The target was 30S ribosomal protein S3 from Bifidobacterium, possibly a single domain of it.

Target sequence: MSVEYWTAAQVSEYLGGRPSPAALAVMRTRGKGPRFVKLGAKIPGCRNDTRPVRYPVKEVVRWAMENGLQSQTIAA

Starting nanobody, numbered sequentially along the chain: QVQLQESGGGLVQPGGSLRLSCAASGRISSRNTMSWFRQAPGKEREFVATAFRSDGSTFYADSVQGRFTVSRDNAKNTVYLQMNSLKPEDTAVYYCAIVISDDYGDLYLYWGQGTQVTVSS

Predicted structure:
């Protein structure tokens, strides 16, 4: 079963605009926020890791459920 | 506070079609992403489709790609899921969902009550 991914911009939009993509980047450096992967092989000896970041959709949804208040519409 | 109401579920034969609707009310905007999820018996709730801003940006789970189409009417705060070429494995309760963040970064996840879709010969 293939893994679906979102970019940081898509994650931000899904979450209602906050955290912003810039805020997501800060969270990544602090070990916070939804789990993510970087695409491709790391370049040895390079100080900056510029690989594109992708977020597994299931991880974003799980993170939102763990960090958000949930409410469900009750039938009339 | 947000309320979500799904409709359009039912019984259908394999290969058939259904169109689901989800109307949202409360404090929402066109910038809030509306999404479809589903949950089959004994399984975790899974992502199906989302309409990102302005319906021009959509995303689908691999299992429904090419068969389902999500669209949004921002004037009515309503999202639709057109389901074609339905298969028995599409049988589930379908939920509409919206995630809202406030100015403090707090997240609010709202779910509808769900609508049953059953695909059976």
């Amino acid at each position: 079963m293939s893994v679906e991914y979102w970019t940081a911009a898509q994650v931000s939009e899904y979450l209602g605009g906050r955290p912003s993509p810039a805020a997501l980047a800060v969270m990544r450096t602090r070990g916070k926020g939804p789990r993510f992967v970087k695409l491709g092989a790391k370049i040895p000896g390079c100080r900056n890791d510029t690989r594109p970041v992708r977020y597994p959709v299931k991880e974003v949804v799980r993170w939102a459920m763990e960090n958000g208040l949930q409410s469900q519409t009750i039938a009339a | 506070q947000v309320q979500l109401q799904e409709s359009g579920g039912g019984l259908v034969q394999p290969g058939g079609s259904l169109r689901l609707s989800c109307a949202a009310s409360g404090r929402i905007s066109s910038r809030n992403t509306m999404s479809w999820f589903r949950q089959a018996p004994g399984k975790e709730r899974e992502f199906v489709a989302t309409a990102f801003r302005s319906d021009g940006s959509t995303f689908y789970a691999d299992s429904v790609q090419g068969r389902f189409t999500v669209s949004r009417d921002n004037a009515k705060n309503t999202v639709y899921l057109q389901m074609n070429s339905l298969k028995p494995e599409d049988t589930a309760v379908y939920y509409c969902a919206i995630v809202i963040s406030d100015d403090y970064g707090d997240l609010y996840l709202y779910w509808g009550q769900g609508t049953q879709v059953t695909v059976s010969s």

All structures and binding effects described here were computed, and none was measured.

The first trial put valine in place of the binder's Phe59, in CDR2, and aspartate in place of Ser101, in CDR3. Phe59 had rested against the target's Glu4, Trp6 and Val57, while Ser101 had hydrogen-bonded to the target backbone at Leu15, Gly16 and Arg18. Relative to the starting design, the pair was predicted to disfavor complex formation strongly. No reliable pose emerged, and the two mutations' effects could not be separated. The starting design remained the baseline.

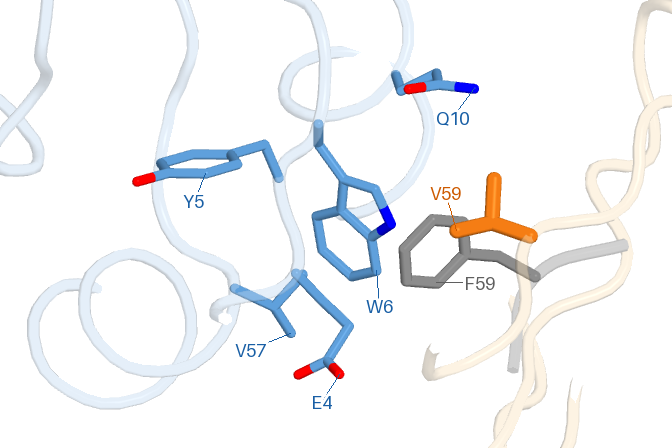
Valine in place of Phe59 near the target's Glu4, Trp6 and Val57, with the old side chain gray, the new one orange and target residues blue. Only one of the repeated predictions is pictured each time, with dashes for its possible hydrogen bonds; the text goes by what most predictions agree on, which may be fewer bonds.

Next came glutamine in place of Leu109, a CDR3 residue that had packed against the target's Ala64, Met65 and Gln70 and paired backbones with its Leu69 and Ser71. Once glutamine was introduced, the predicted interaction strengthened. It gave up Ala64 and Met65 but kept the pairing and hydrogen-bonded to Gln70, suggesting that a slender, flexible amide suited the edge of this target strand. Gln109 entered the baseline.

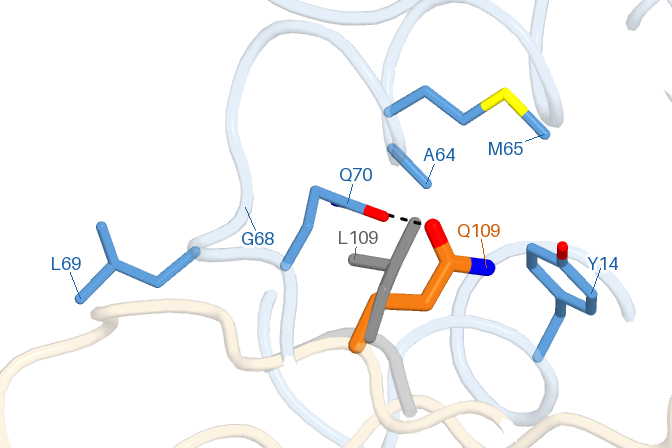
Glutamine in place of Leu109, with the target's Ala64, Met65, Leu69 and Gln70.

In CDR1, tryptophan was tried in place of Ser35, which had only grazed the target's Tyr14. Predicted binding fell far below the baseline, and the complex could not be modelled with confidence. Probably there was no room for so large a ring. Serine stayed.

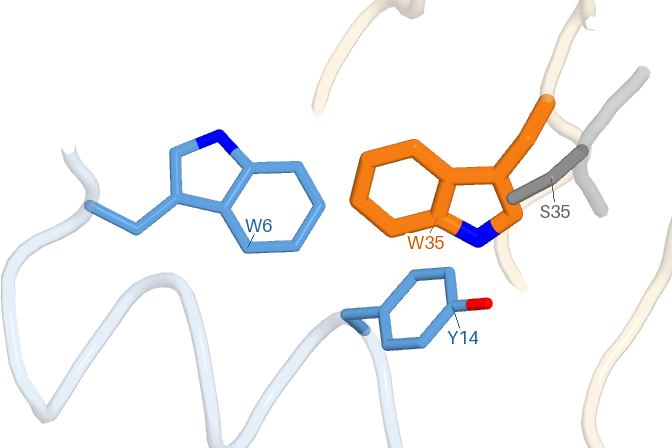
Tryptophan in place of Ser35, with the target's Trp6 and Tyr14.

Glutamate in place of Ser101 altered the binder's link to the target backbone at Leu15, Gly16 and Arg18. The model strongly disfavored complex formation relative to the baseline and gave no dependable pose. Although the target's Arg18 offered a positive charge, a carboxylate cannot donate hydrogen bonds as a hydroxyl does, and backbone carbonyls may have repelled it. The mutation was dropped.

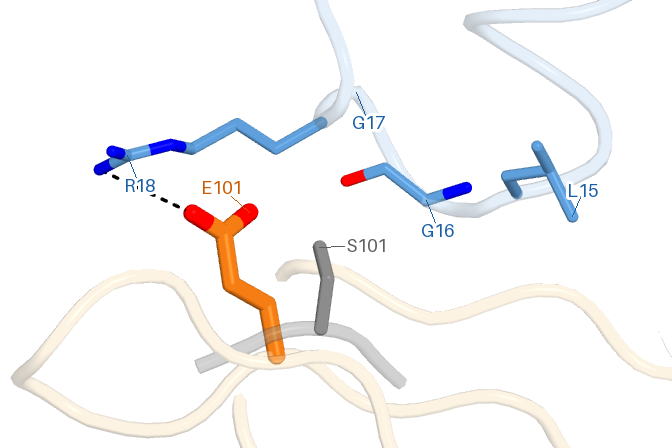
Glutamate in place of Ser101, beside target residues Leu15 to Arg18.

Alanine in place of Ser101 removed just the hydroxyl that had engaged this loop. With alanine introduced, the computed interaction weakened. Packing against the target's Arg18 survived, but the hydrogen bonds to the loop's backbone vanished, so small size alone was apparently insufficient. Serine was retained.

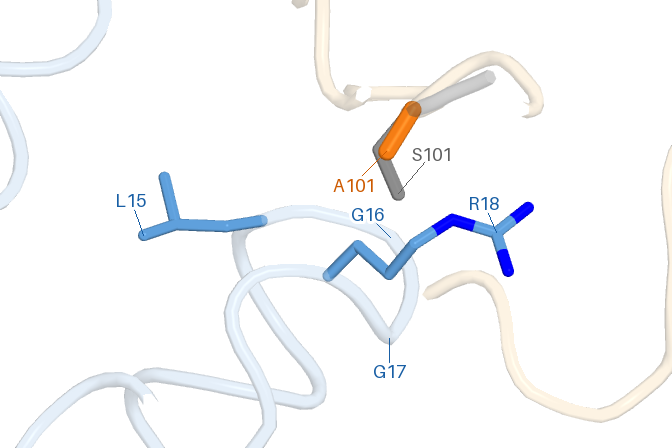
Alanine in place of Ser101, beside target residues Leu15 to Arg18.

The next trial put proline in place of Leu107, which had lain against the target's Leu15 and Trp63 and paired backbones with its Leu69. Predicted binding was sharply down against the baseline. Proline still touched Leu15 and Trp63, and reached the target's Pro19 and Asn67, but the pairing with Leu69 was gone. Having no amide hydrogen, proline probably disrupted the strand-like join between CDR3 and the target. Leucine stayed.

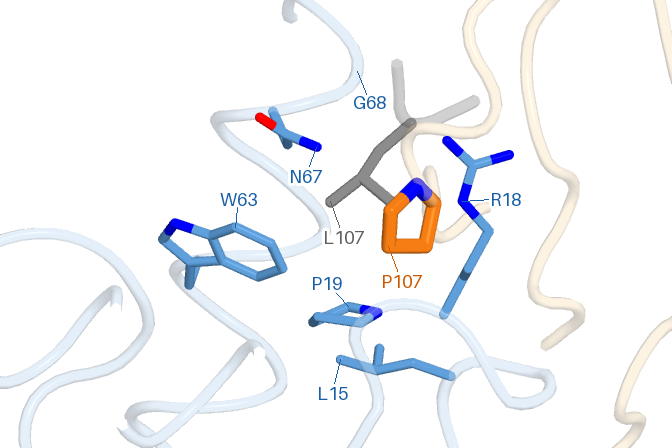
Proline in place of Leu107, with the target's Leu15, Pro19, Trp63 and Asn67.

Two CDR3 mutations followed together: tyrosine in place of Asp103, which had formed a salt bridge with the target's Arg18, and histidine in place of Tyr108, which had leaned on the target's Leu69. Relative to the baseline, the pair was predicted to favor complex formation. Tyr103 hardly met Arg18, whereas His108 kept Leu69 and both packed against and hydrogen-bonded to the target's Ser71. That bond may have helped, though neither mutation was tested alone. Both were carried forward.

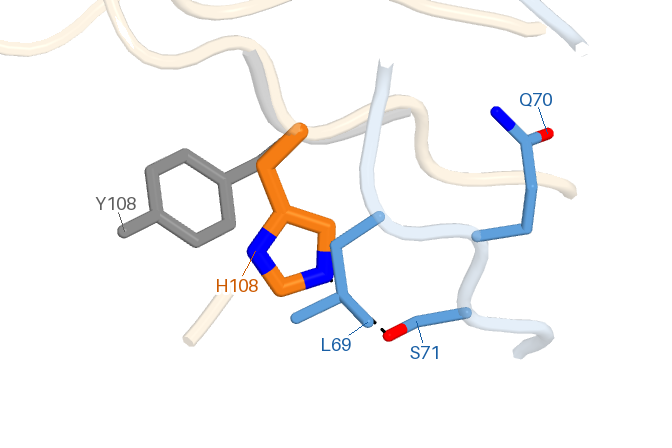
Histidine in place of Tyr108, with the target's Leu69, Gln70 and Ser71.

In CDR2, glutamate was put in place of Asp55, which had just brushed the target's Gln10. After this mutation, the modelled interaction persisted essentially unaltered. Glutamate found no lasting partner, as might be expected at the rim of an interface, and the baseline kept aspartate.

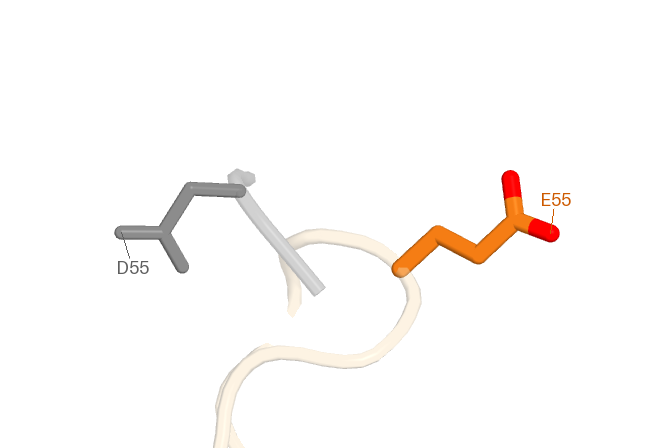
Glutamate in place of Asp55, with the old binder laid onto the new pose and no target residue near enough to draw.

Lysine was then tried in place of Ser101, the binder's hydrogen-bonding partner for the target's Leu15, Gly16 and Arg18. Predicted binding was down from the baseline. Lysine packed against Arg18 without reproducing those bonds, and the binder's Asp102 lost its backbone bond to Arg18 as well. A long, charged donor apparently could not stand in for a short hydroxyl, so serine remained.

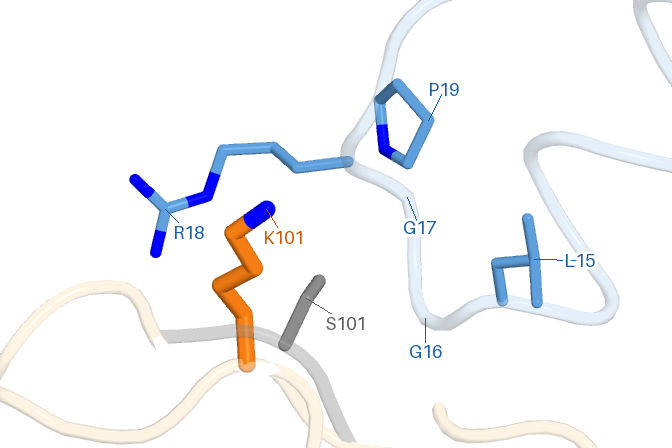
Lysine in place of Ser101, beside target residues Leu15 to Pro19.

Glutamate in place of Phe59 exchanged the ring that had spanned the target's Glu4, Trp6 and Val57 for an acid. Compared with the baseline, it was predicted to disfavor complex formation. It kept Trp6 and hydrogen-bonded to the target's Gln10, but left Glu4 and Val57. The new bond seemingly did not repay the lost packing, and the mutation was discarded.

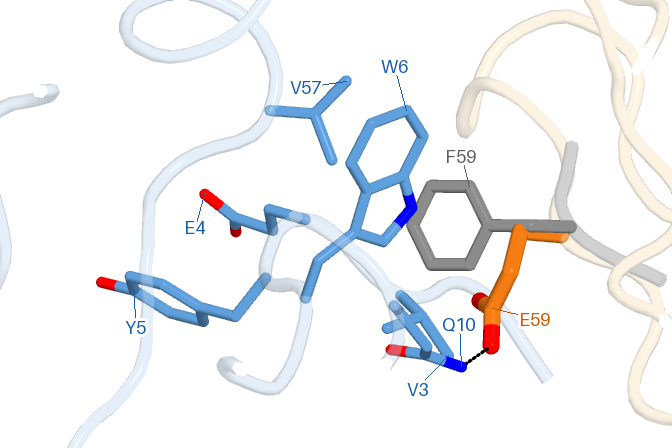
Glutamate in place of Phe59, with the target's Glu4, Trp6, Gln10 and Val57.

Isoleucine in place of Phe59 presented the same target patch with a branched hydrocarbon. Once it was introduced, the predicted interaction weakened. Isoleucine packed only against Trp6, and the binder's Phe47 and Trp111 slipped off the target's Val61 and Met65, respectively. Hydrophobicity alone did not seem to be enough, and phenylalanine stayed.

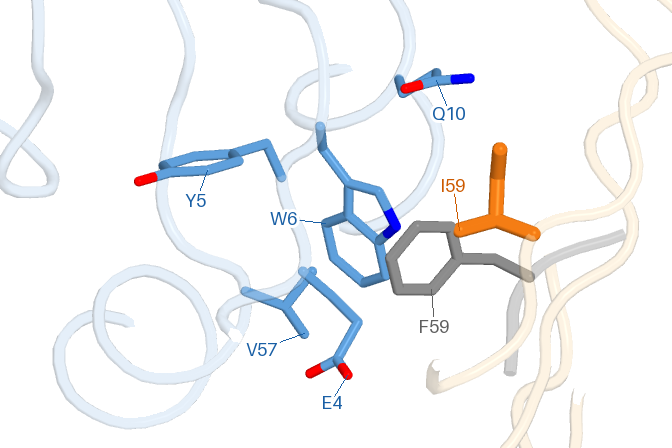
Isoleucine in place of Phe59, with the target's Glu4, Trp6 and Val57.

Leucine in place of Phe59 offered that patch a side chain branched farther from the backbone. Computed binding was down against the baseline. Leucine too held only Trp6 and, as with glutamate and isoleucine, the binder's Phe47 lost the target's Val61. The breadth of the aromatic ring was probably needed to span the patch, and Phe59 was kept.

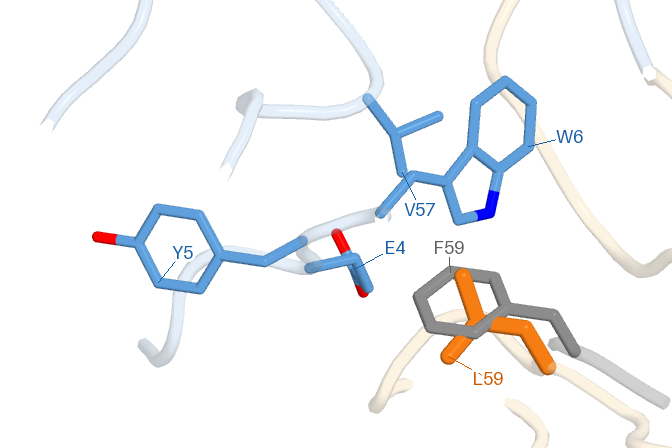
Leucine in place of Phe59, with the target's Glu4, Trp6 and Val57.

Elsewhere in CDR2, isoleucine was put in place of Phe52, which had packed against the target's Trp6, Gln10 and Glu13. Relative to the baseline, it left predicted complex formation about unaffected. Isoleucine lost Gln10 but still covered Trp6 and Glu13, suggesting that nonpolar bulk could serve here without a ring. The baseline was unchanged.

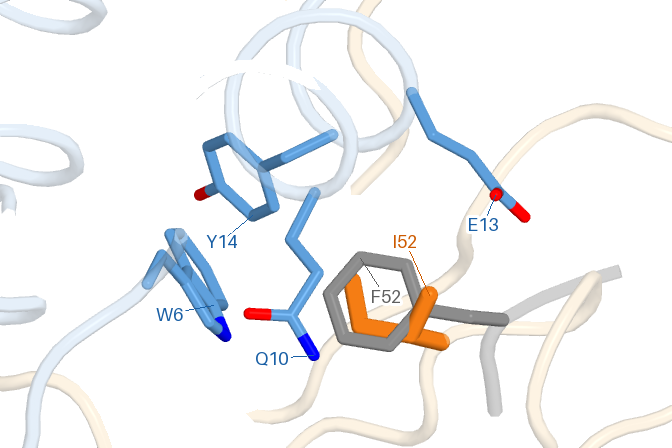
Isoleucine in place of Phe52, with the target's Trp6, Gln10 and Glu13.

Serine in place of Phe52 brought a small polar group to the same three target residues. With serine introduced, the modelled interaction weakened greatly. It hydrogen-bonded to Glu13 but gave up all the ring's packing. Set beside isoleucine, this suggested that covering the surface mattered more than gaining a polar bond. Phenylalanine remained.

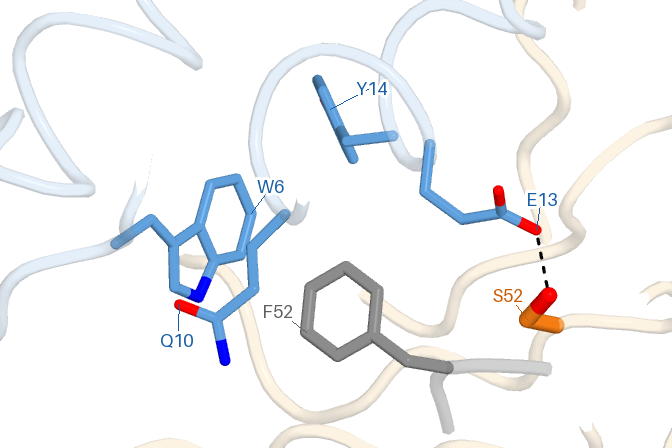
Serine in place of Phe52, with the target's Trp6, Gln10 and Glu13.

Proline was tried in place of Thr50, a CDR2 residue that had scarcely reached the target's Trp6. Predicted binding was up on the baseline. Proline packed against Trp6, and the binder's Phe47 and Phe52 both gained contact with the target's Tyr14, although its Ser54 lost hydrogen bonds to the target's Glu13. The compact nonpolar ring probably tightened this aromatic cluster. Pro50 joined the baseline.

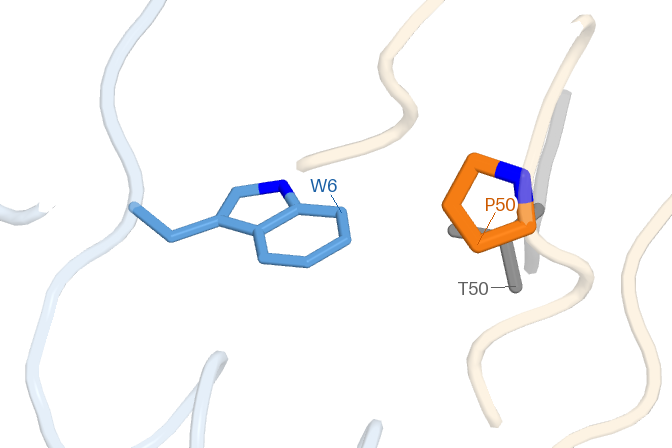
Proline in place of Thr50, with the target's Trp6.

Histidine in place of Tyr103 changed a CDR3 residue that had only skimmed the target's Arg18. Predicted complex formation was much as in the baseline. Histidine was just as loosely engaged, so ring size seemed to matter little, and tyrosine stayed.

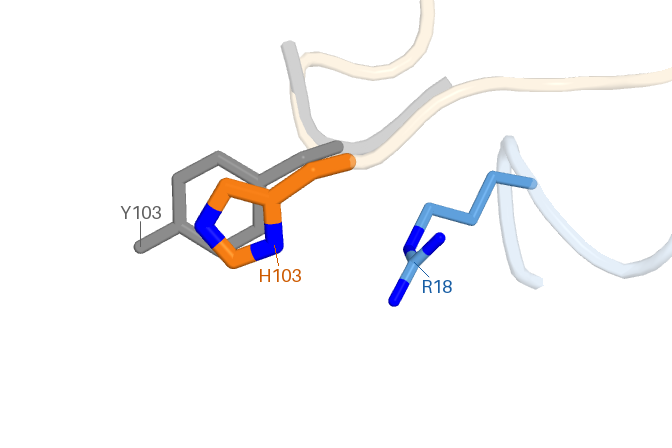
Histidine in place of Tyr103, with the target's Arg18.

Leucine in place of Tyr103 removed the ring near the target's Arg18 altogether. The computed interaction persisted about unaltered. Leucine also made only glancing contact, implying that aromatic stacking on the arginine had contributed little. It was not adopted.

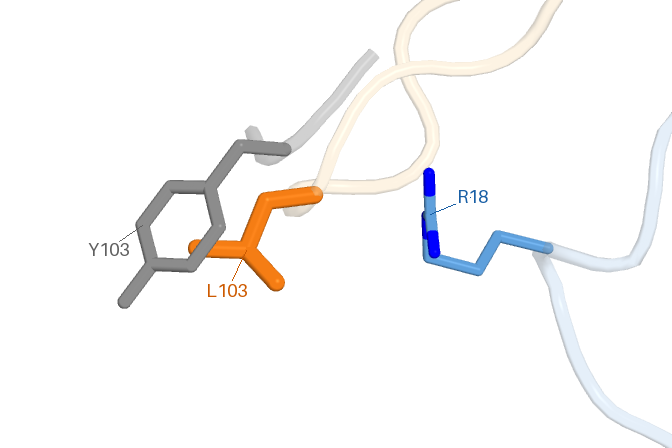
Leucine in place of Tyr103, with the target's Arg18.

Phenylalanine in place of Tyr103 kept the ring beside the target's Arg18 but removed its hydroxyl. Predicted binding was level with the baseline. Contact remained marginal, and although the binder's Asp102 lost its backbone bond to Arg18, the position again appeared tolerant. Tyrosine was retained.

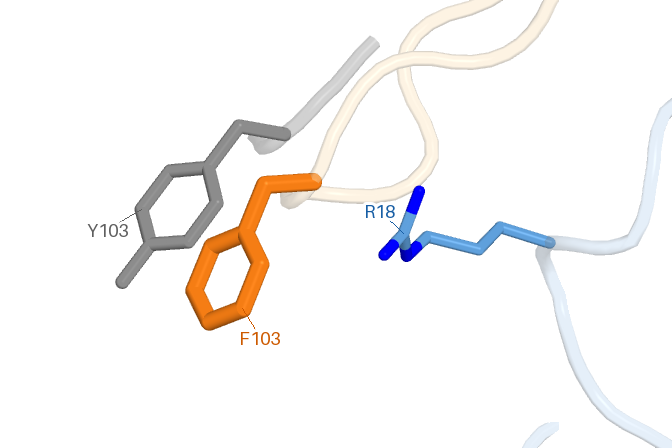
Phenylalanine in place of Tyr103, with the target's Arg18.

Histidine was put in place of Gln109, which had hydrogen-bonded to the target's Gln70 and paired backbones with its Leu69 and Ser71. Relative to the baseline, it was predicted to disfavor complex formation. Histidine kept these bonds and, like the original leucine, packed against the target's Ala64 and Met65, while the binder's Ser101 lost bonds to the target's Gly16 and Arg18. The rigid ring may have displaced CDR3, though the local contacts did not explain the decline. Glutamine stayed.

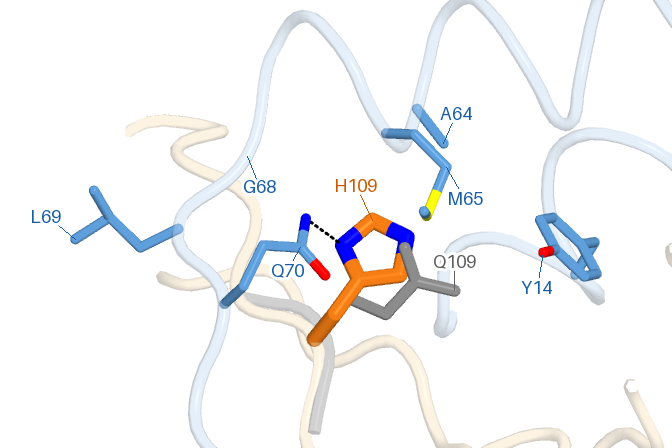
Histidine in place of Gln109, with the target's Ala64, Met65, Leu69 and Gln70.

The best design carried Pro50, Tyr103, His108 and Gln109. It was predicted to bind far better than the starting nanobody, with a confidently modelled interface.

Final sequence: QVQLQESGGGLVQPGGSLRLSCAASGRISSRNTMSWFRQAPGKEREFVAPAFRSDGSTFYADSVQGRFTVSRDNAKNTVYLQMNSLKPEDTAVYYCAIVISDYYGDLHQYWGQGTQVTVSS

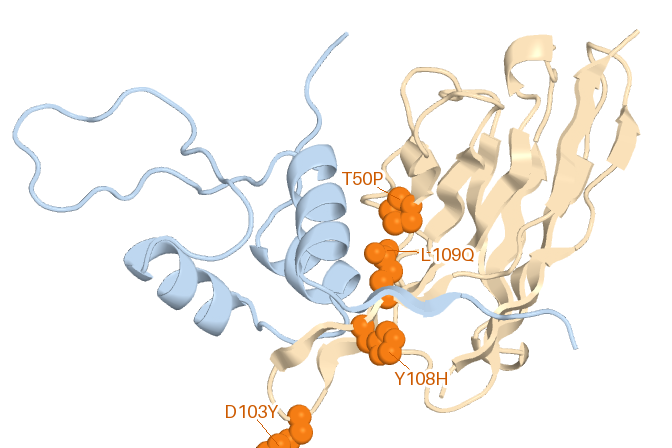
The whole final complex, with the target pale blue, the binder pale orange and side chains that differ from the start as orange spheres.

The predictions favored a binder that engaged three parts of this target. Along the target's Leu69 to Thr73, they favored backbone pairing through binder positions 107, 109 and 111, with leucine at 107 against the target's Trp63 and glutamine at 109 bonded to its Gln70. Histidine at 108 bonded to the target's Ser71, though its benefit was seen only together with Tyr103. At the target's loop from Leu15 to Arg18, they favored the short hydroxyl of the binder's Ser101 over every replacement tried. Across the target's Trp6, Tyr14 and Val57, they favored nonpolar cover from the binder: phenylalanine at 59, phenylalanine or isoleucine at 52 and proline at 50, alongside the unmutated Phe47.

Binder positions 55 and 103 tolerated the alternatives tried in the improved designs, and the starting salt bridge to the target's Arg18 was not essential. The predictions argued against tryptophan at binder position 35, a small polar residue at 52, removing the ring at 59, losing the hydroxyl at 101 (especially to an acid), proline at 107 and histidine at 109.